The target is an anti-sigma factor antagonist from Bacteroidota.

Target sequence: MDVEKENFSDVMVLTLVAKDANLSRSDIFKEYVFEEIESGESNIVISFENVEYLDSSFLGALVAILKKLTPIGGKLVLVELNNDIQNLFELTRLDKIFIIRNSVDSAYIEFKK

Starting nanobody, numbered sequentially along the chain: DVQLQASGGGSVQAGGSLRLSCVASQNIFAGGEFGWYRQVPGSQRERVALIIADEIFYAGSVEGRFTISRDNAKNSIYLQMNNLKPEDSAVYYCRADRGPTYWGQGTQVTVSS

Here is the predicted structure of the unmutated complex.
Amino acid sequence: MDVEKENFSDVMVLTLVAKDANLSRSDIFKEYVFEEIESGESNIVISFENVEYLDSSFLGALVAILKKLTPIGGKLVLVELNNDIQNLFELTRLDKIFIIRNSVDSAYIEFKK
Amino acid sequence: DVQLQASGGGSVQAGGSLRLSCVASQNIFAGGEFGWYRQVPGSQRERVALIIADEIFYAGSVEGRFTISRDNAKNSIYLQMNNLKPEDSAVYYCRADRGPTYWGQGTQVTVSS
Repeated sequence: MDVEKENFSDVMVLTLVAKDANLSRSDIFKEYVFEEIESGESNIVISFENVEYLDSSFLGALVAILKKLTPIGGKLVLVELNNDIQNLFELTRLDKIFIIRNSVDSAYIEFKK
Repeated sequence: DVQLQASGGGSVQAGGSLRLSCVASQNIFAGGEFGWYRQVPGSQRERVALIIADEIFYAGSVEGRFTISRDNAKNSIYLQMNNLKPEDSAVYYCRADRGPTYWGQGTQVTVSS
């Protein structure tokens, strides 16, 4: 499990530790987040500050997480994407369905009630 | 070259109060993202109270006991800490993010049972 967790203001922040977010990590990460959602977490930030590379398998995991949150009124915000990852979201049009912010702190506004 | 100076820490018995101050060398708290963090030796620095786009956010462990405020005429932010617990013992840091990130030097808070 390559994830650091912080809770603040009813938001769970998950920081990916590995620089590769790829096929070998995507299912493990998805299942970890699903367990957190099932335990009651509904407001989630995922930080990519350490991530240099991300592939389509991991994008699929992110979509699955978003789909699990939607029925329970949860929100997912992605932060600190590098330029290559931002370009991948744009090429796949996933920048249109995910909330993307520059920093963890700027993401908290998305959860204000 | 913005400088942040944190002060107001000290030793207090459980149930007591302290007020922390953070003074900036420039008018930095009129906008952006800023607030208070704390760190216990051996642990990650954690968020305590933040102001982000004029909205206020607290860690769940301090909500109802701590109050963040600002005084832009004095280039200052404050943290009023009431009903202090031994678990609140830490070095408290102020932080401001205006693109560059600025940190204060920290002020020690020690709460005895």

All structures and binding effects described here are computed predictions, not measurements.

## Round 1

Q: What happens when the binder takes F57L and Y58H in its CDR2 loop?

A: The variant is a poorer predicted binder, so the starting design remains the parent sequence. Binder Phe57 lies against target Phe8, Ser9, Tyr108, Ile109 and Lys112, while binder Tyr58 hydrogen-bonds to Ser9, backbone to backbone. The variant cannot be placed reliably, so its contacts are unknown.

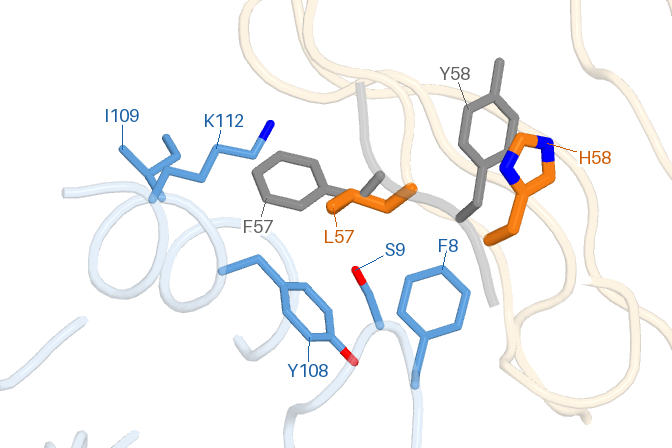
F57L and Y58H near target Phe8, Ser9 and Tyr108, with old side chains gray, new ones orange and target residues blue. The close-ups each come from a single predicted structure, whose polar contacts are dashed; the description keeps to bonds found in a majority of the models.

## Round 2

Q: How does F57L fare alongside Y58E?

A: This pair is disfavored by the calculation. Aliphatic leucine and acidic glutamate replace the aromatic residues near target Ser9, and no dependable binding arrangement emerges. Leu57 is common to both rounds, but neither isolates its effect.

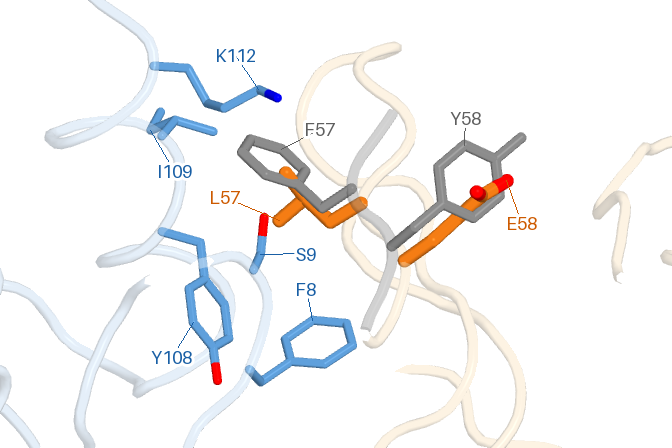
F57L and Y58E beside target Phe8, Ser9 and Tyr108.

## Round 3

Q: What is the effect of I52V with F57M, both in CDR2?

A: Together they are predicted to weaken binding. Valine shortens binder Ile52, which touches target Asp105, Tyr108 and Ile109, and methionine replaces the binder's rigid Phe57 ring with a flexible chain. The modelled complex is too uncertain to show which contacts survive.

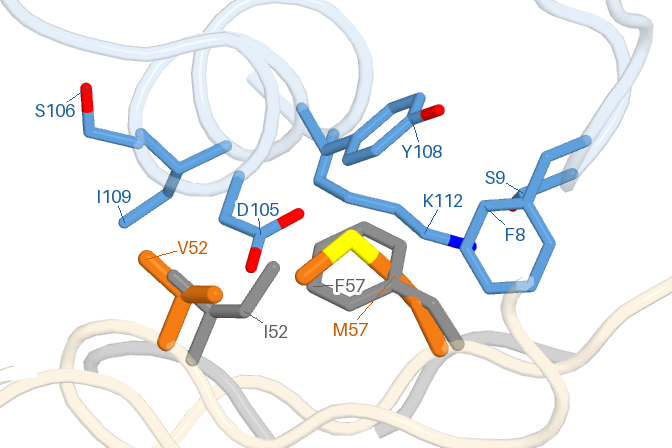
I52V and F57M near target Phe8, Asp105, Tyr108 and Ile109.

## Round 4

Q: What follows from E33K in CDR1 and E55W in CDR2?

A: The result is a poorer predicted binder, with no reliable placement. Binder Glu33 sits near the like charge of target Asp105, so lysine might seem suitable. Tryptophan, however, cannot keep the salt bridge from binder Glu55 to target Lys112. Either substitution could be responsible.

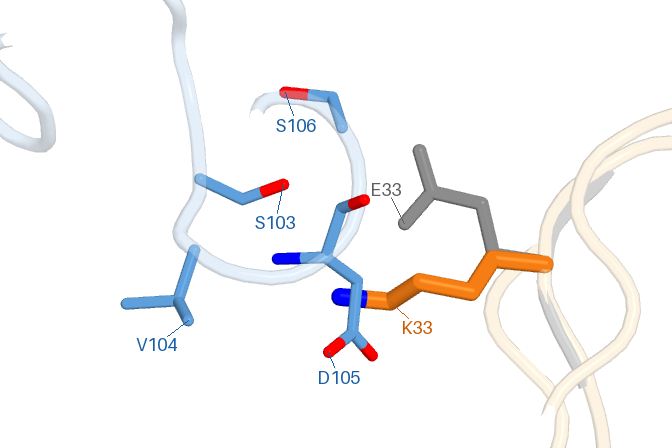
E33K near target Asp105 and Ser106, with the variant overlaid on the earlier design's pose.

## Round 5

Q: What does F57M do alone?

A: It is predicted to weaken binding, and the binder's position becomes uncertain. Methionine is also hydrophobic, so the surface around target Phe8 and Tyr108 probably needs the shape of a flat ring as well as nonpolar character.

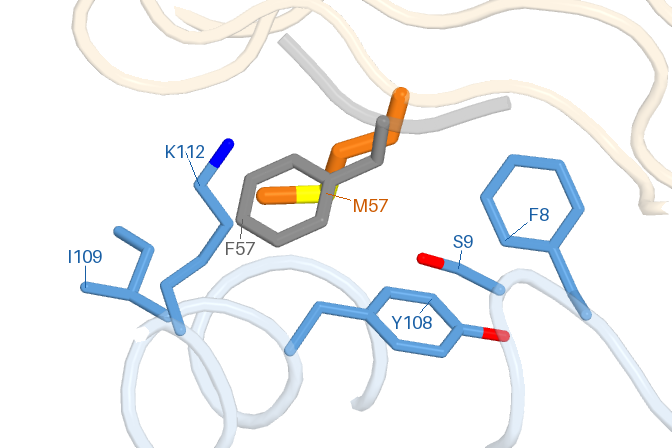
F57M beside target Phe8, Tyr108 and Lys112.

## Round 6

Q: How does the binder respond to E33N in CDR1 and R95K in CDR3?

A: The pair is favored by the calculation and enters the parent sequence. Binder Glu33 rests against target Asp105 and Ser106, whereas neutral Asn33 only grazes Ser106. Binder Lys95 keeps the salt bridge that arginine makes with Asp105, and binder Ile52 loses contact with target Ile109. Relief of charge repulsion is a plausible explanation, although the substitutions are not tested separately.

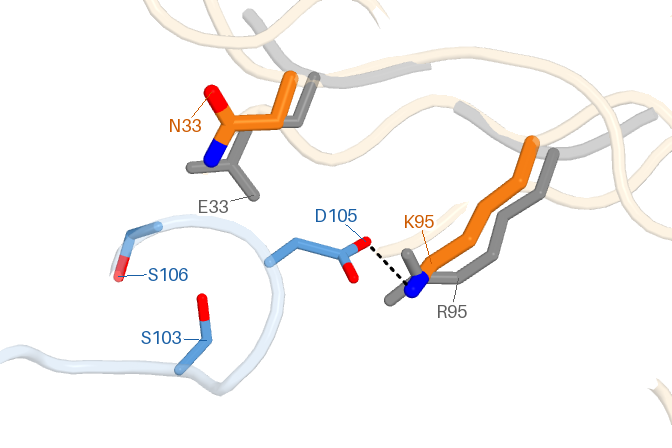
E33N and R95K near target Ser103, Asp105 and Ser106.

## Round 7

Q: What comes of combining F57Q with A59Y in CDR2?

A: The variant is a far poorer predicted binder. Binder Phe57 and Ala59 both touch target Phe8. Glutamine makes the first position polar and tyrosine may crowd the second, but without a trustworthy model of the complex this remains an inference.

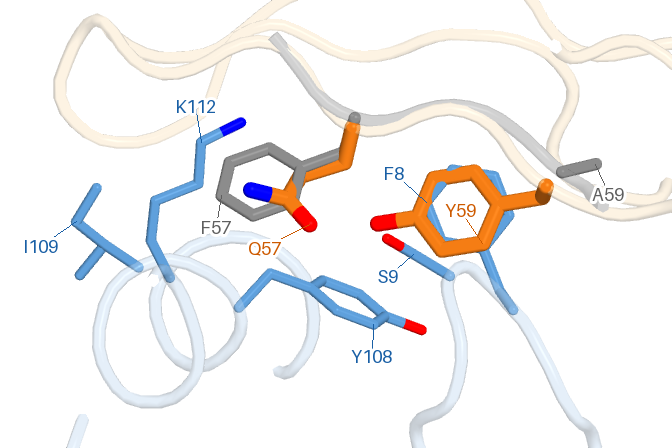
F57Q and A59Y near target Phe8, Ser9 and Tyr108, with the variant overlaid on the earlier design's pose.

## Round 8

Q: Does lengthening a CDR3 side chain through D97E matter?

A: D97E is predicted to strengthen binding and is carried forward. Binder Asp97 has no stable target contact, but Glu97, one methylene longer, reaches a hydrogen bond with target Ser103. That bond apparently outweighs both the nearby negative charge of target Asp105 and the loss of contact between binder Ile52 and target Tyr108.

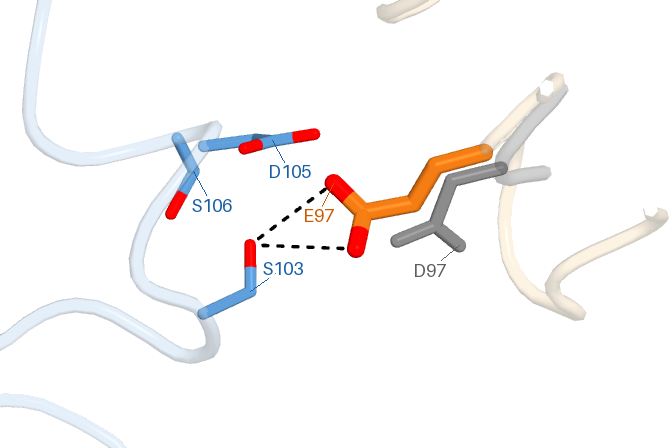
D97E beside target Ser103, Asp105 and Ser106.

## Round 9

Q: What does I52V do with binder Phe57 left in place?

A: It gives a better predicted binder and joins the parent sequence. By now binder Ile52 touches only target Asp105. The smaller valine contacts both Asp105 and Ser106, and binder Leu50 also gains contact with Asp105. Trimming the side chain may let CDR2 settle more closely against this target helix.

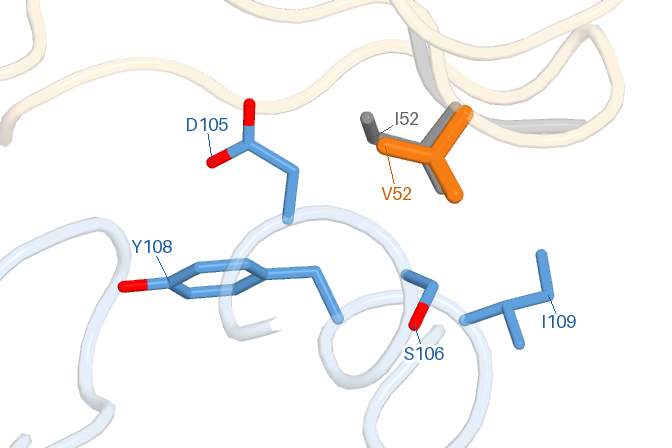
I52V near target Asp105, Ser106, Tyr108 and Ile109.

## Round 10

Q: How do A53F and Y58F in CDR2 affect the design?

A: Predicted binding is about the same, and neither is kept. Binder Phe53 touches target Ile109 just as alanine does, so the added bulk finds no new partner. Binder Phe58 retains the backbone hydrogen bond to target Ser9, which does not require the tyrosine hydroxyl.

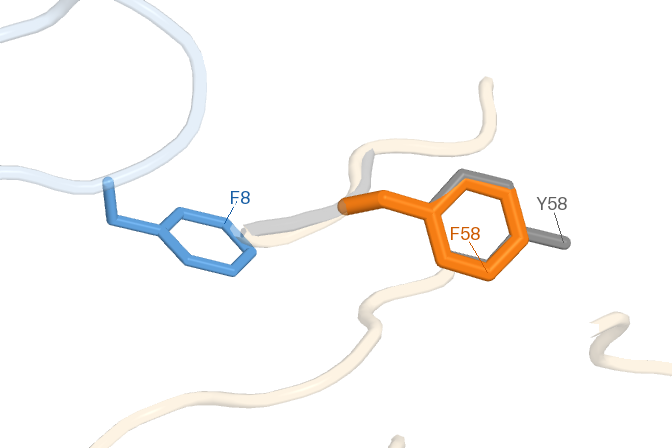
Y58F beside target Phe8.

## Round 11

Q: What happens with N33Y in CDR1 and F57E in CDR2?

A: The pair is strongly disfavored by the calculation. Binder Tyr33 rests on target Ser106. Binder Glu57 gains a hydrogen bond to target Ser9 and a salt bridge to Lys112, but leaves Tyr108. Meanwhile, binder Glu55 loses its own bridge to Lys112 and its contact with target Ile109. The new polar bonds seem not to repay these losses, though Tyr33 may share responsibility.

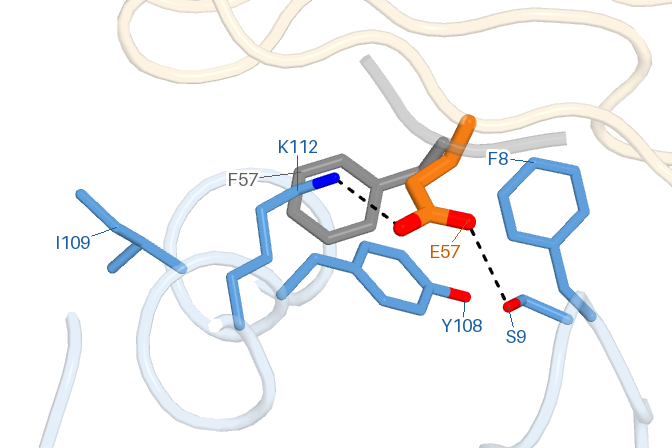
F57E near target Ser9, Tyr108 and Lys112.

## Round 12

Q: How does the single substitution F57I compare with the parent sequence?

A: It is predicted to weaken binding greatly. Isoleucine still touches target Phe8 and Tyr108 but no longer reaches Ser9 or Lys112, and binder Glu55 also loses its packing and salt bridge with Lys112. A short, branched side chain apparently cannot span the surface that the ring covers.

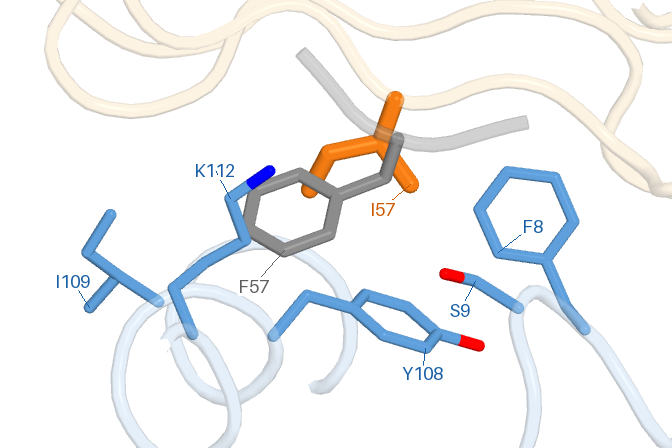
F57I among target Phe8, Ser9, Tyr108 and Lys112.

## Round 13

Q: What results from L50Y and E55T in CDR2?

A: This is a much poorer predicted binder, with no dependable placement. Binder Leu50 fits against target Phe8, Asp105 and Tyr108, where tyrosine may be too large. Threonine lacks the reach and charge that binder Glu55 offers target Ile109 and Lys112. The two effects cannot be separated.

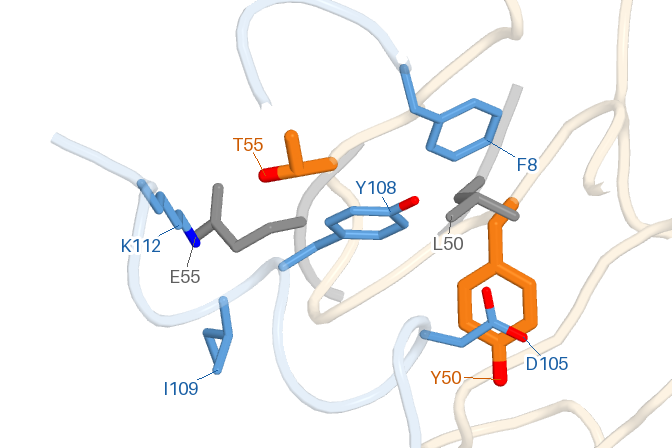
L50Y and E55T near target Phe8, Tyr108, Ile109 and Lys112.

## Round 14

Q: What do A53E in CDR2 and R98N in CDR3 do together?

A: They are favored by the calculation, and both pass into the parent sequence. Binder Glu53 keeps alanine's contact with target Ile109 and adds a salt bridge to target Arg101. Binder position 98 makes no lasting contact as either residue. The new charge pair is the visible candidate for the gain, but R98N may contribute indirectly.

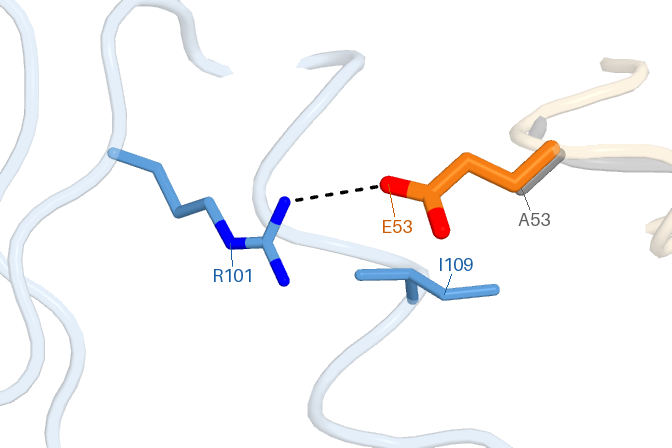
A53E beside target Arg101 and Ile109.

## Round 15

Q: What is the effect of I56T in CDR2?

A: Predicted binding is essentially unchanged, so the parent sequence stays. Neither isoleucine nor the more polar threonine holds a stable target contact at this stage, which may explain the tolerance.

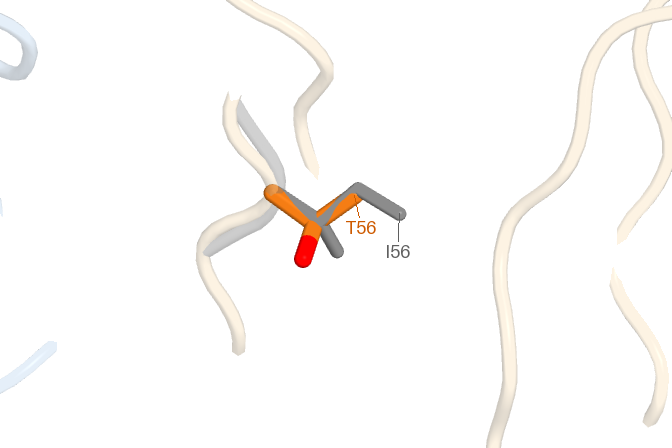
I56T, with no target residue close enough to be drawn.

## Round 16

Q: Does shortening a CDR2 side chain through E55D matter?

A: The calculation rates it about equal, and it is not kept. Binder Glu55 now touches target Ile109 and Lys112 without a salt bridge. Aspartate forms that bridge to Lys112 but leaves Ile109, while binder Glu53 loses its bridge to target Arg101 and nearby packing shifts. The gains and losses appear to cancel.

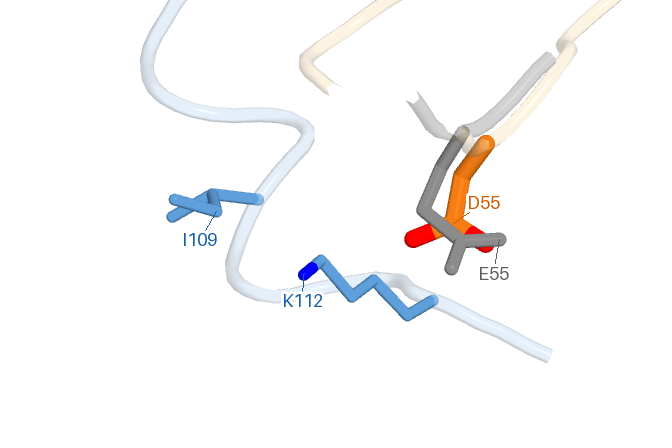
E55D beside target Ile109 and Lys112.

## Round 17

Q: How does the binder respond to G31N in CDR1?

A: It is a comparable predicted binder, and glycine stays. Neither residue engages the target consistently, so the added amide seems to have no partner there.

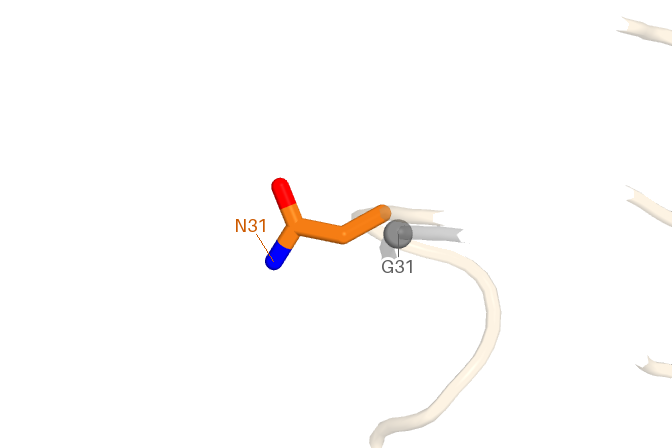
G31N, with no target residue near enough to be shown.

## Round 18

Q: What follows from F57N with Y58Q?

A: The pair is predicted to weaken binding sharply. Binder Asn57 still touches target Phe8 and hydrogen-bonds to Ser9 and Lys112, but gives up the ring's packing against Tyr108 and Lys112. Binder Gln58 makes a backbone bond to Ser9, which Tyr58 by now only brushes. Added hydrogen bonds again seem a poor exchange for aromatic packing.

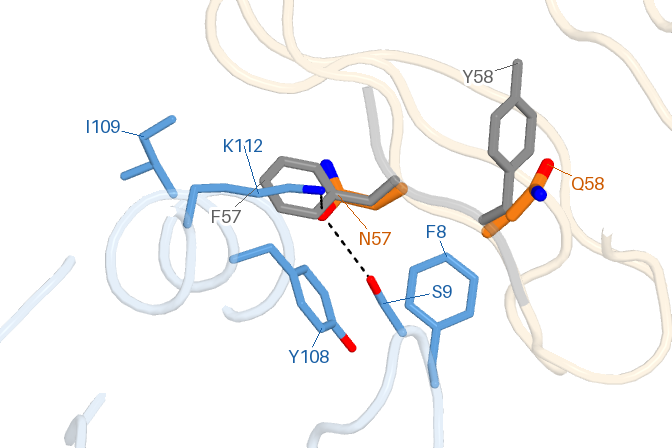
F57N and Y58Q near target Phe8, Ser9, Tyr108 and Lys112.

## Round 19

Q: How does F57R fare alongside A59G?

A: The pair is disfavored by the calculation. Binder Arg57 lies along target Phe8, Ser9, Tyr108 and Lys113, hydrogen-bonding to Ser9 and to the backbones of Tyr108 and Phe111. However, binder positions 55 and 57 both lose target Lys112, and Gly59, lacking alanine's methyl group, scarcely reaches target Phe8. Either loss could explain the result.

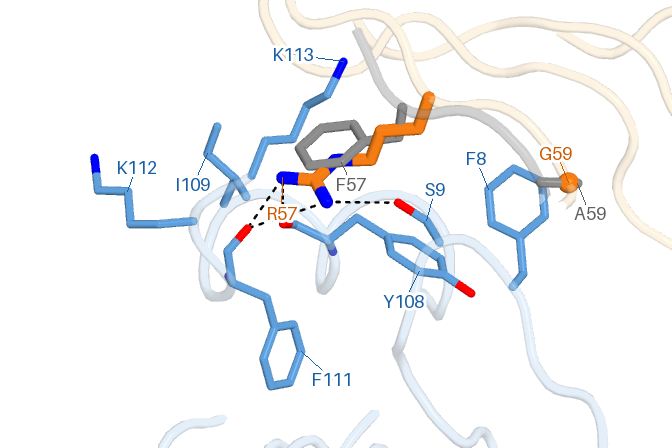
F57R and A59G near target Phe8, Tyr108, Phe111, Lys112 and Lys113.

## The final design and what the target wants

The best design is the parent sequence from round 14. It carries E33N, I52V, A53E, R95K, D97E and R98N, and is a far better predicted binder than the start, with a confidently modelled interface.

Final sequence: DVQLQASGGGSVQAGGSLRLSCVASQNIFAGGNFGWYRQVPGSQRERVALIVEDEIFYAGSVEGRFTISRDNAKNSIYLQMNNLKPEDSAVYYCKAENGPTYWGQGTQVTVSS

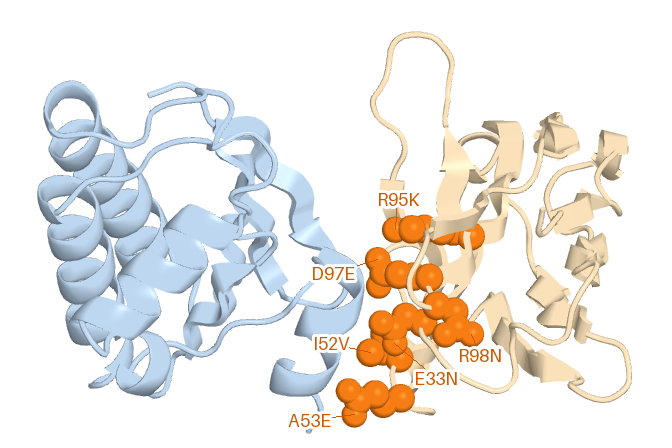
The whole final complex, with the target pale blue, the binder pale orange and side chains that differ from the start as orange spheres.

The predictions favor a hydrophobic center built on binder Phe57, whose ring spans target Phe8, Tyr108 and Lys112. Binder Leu50 and Ala59 complete the packing around Phe8, and the compact Val52 is preferred to isoleucine beside target Ser106.

Around this center, they favor matched charges and hydrogen bonds. Target Asp105 is met by binder Lys95 and by framework Tyr37 and Arg47. Arg47 also pairs with target Glu6, and binder Gln44 bonds to target Glu4, although none of these framework residues is varied. Glutamate suits binder position 53, where it reaches target Arg101, and position 97, where it reaches target Ser103. Neutral asparagine appears to suit binder position 33, though it and Glu53 are each tested only within a pair.

The predictions argue most clearly against replacing binder Phe57, since every variant lacking it fares worse, whether the replacement is aliphatic, polar or charged. With less certainty, because these substitutions come in pairs, they also discourage tyrosine at binder positions 50 and 59, glycine at 59, and loss of the acidic side chain at 55.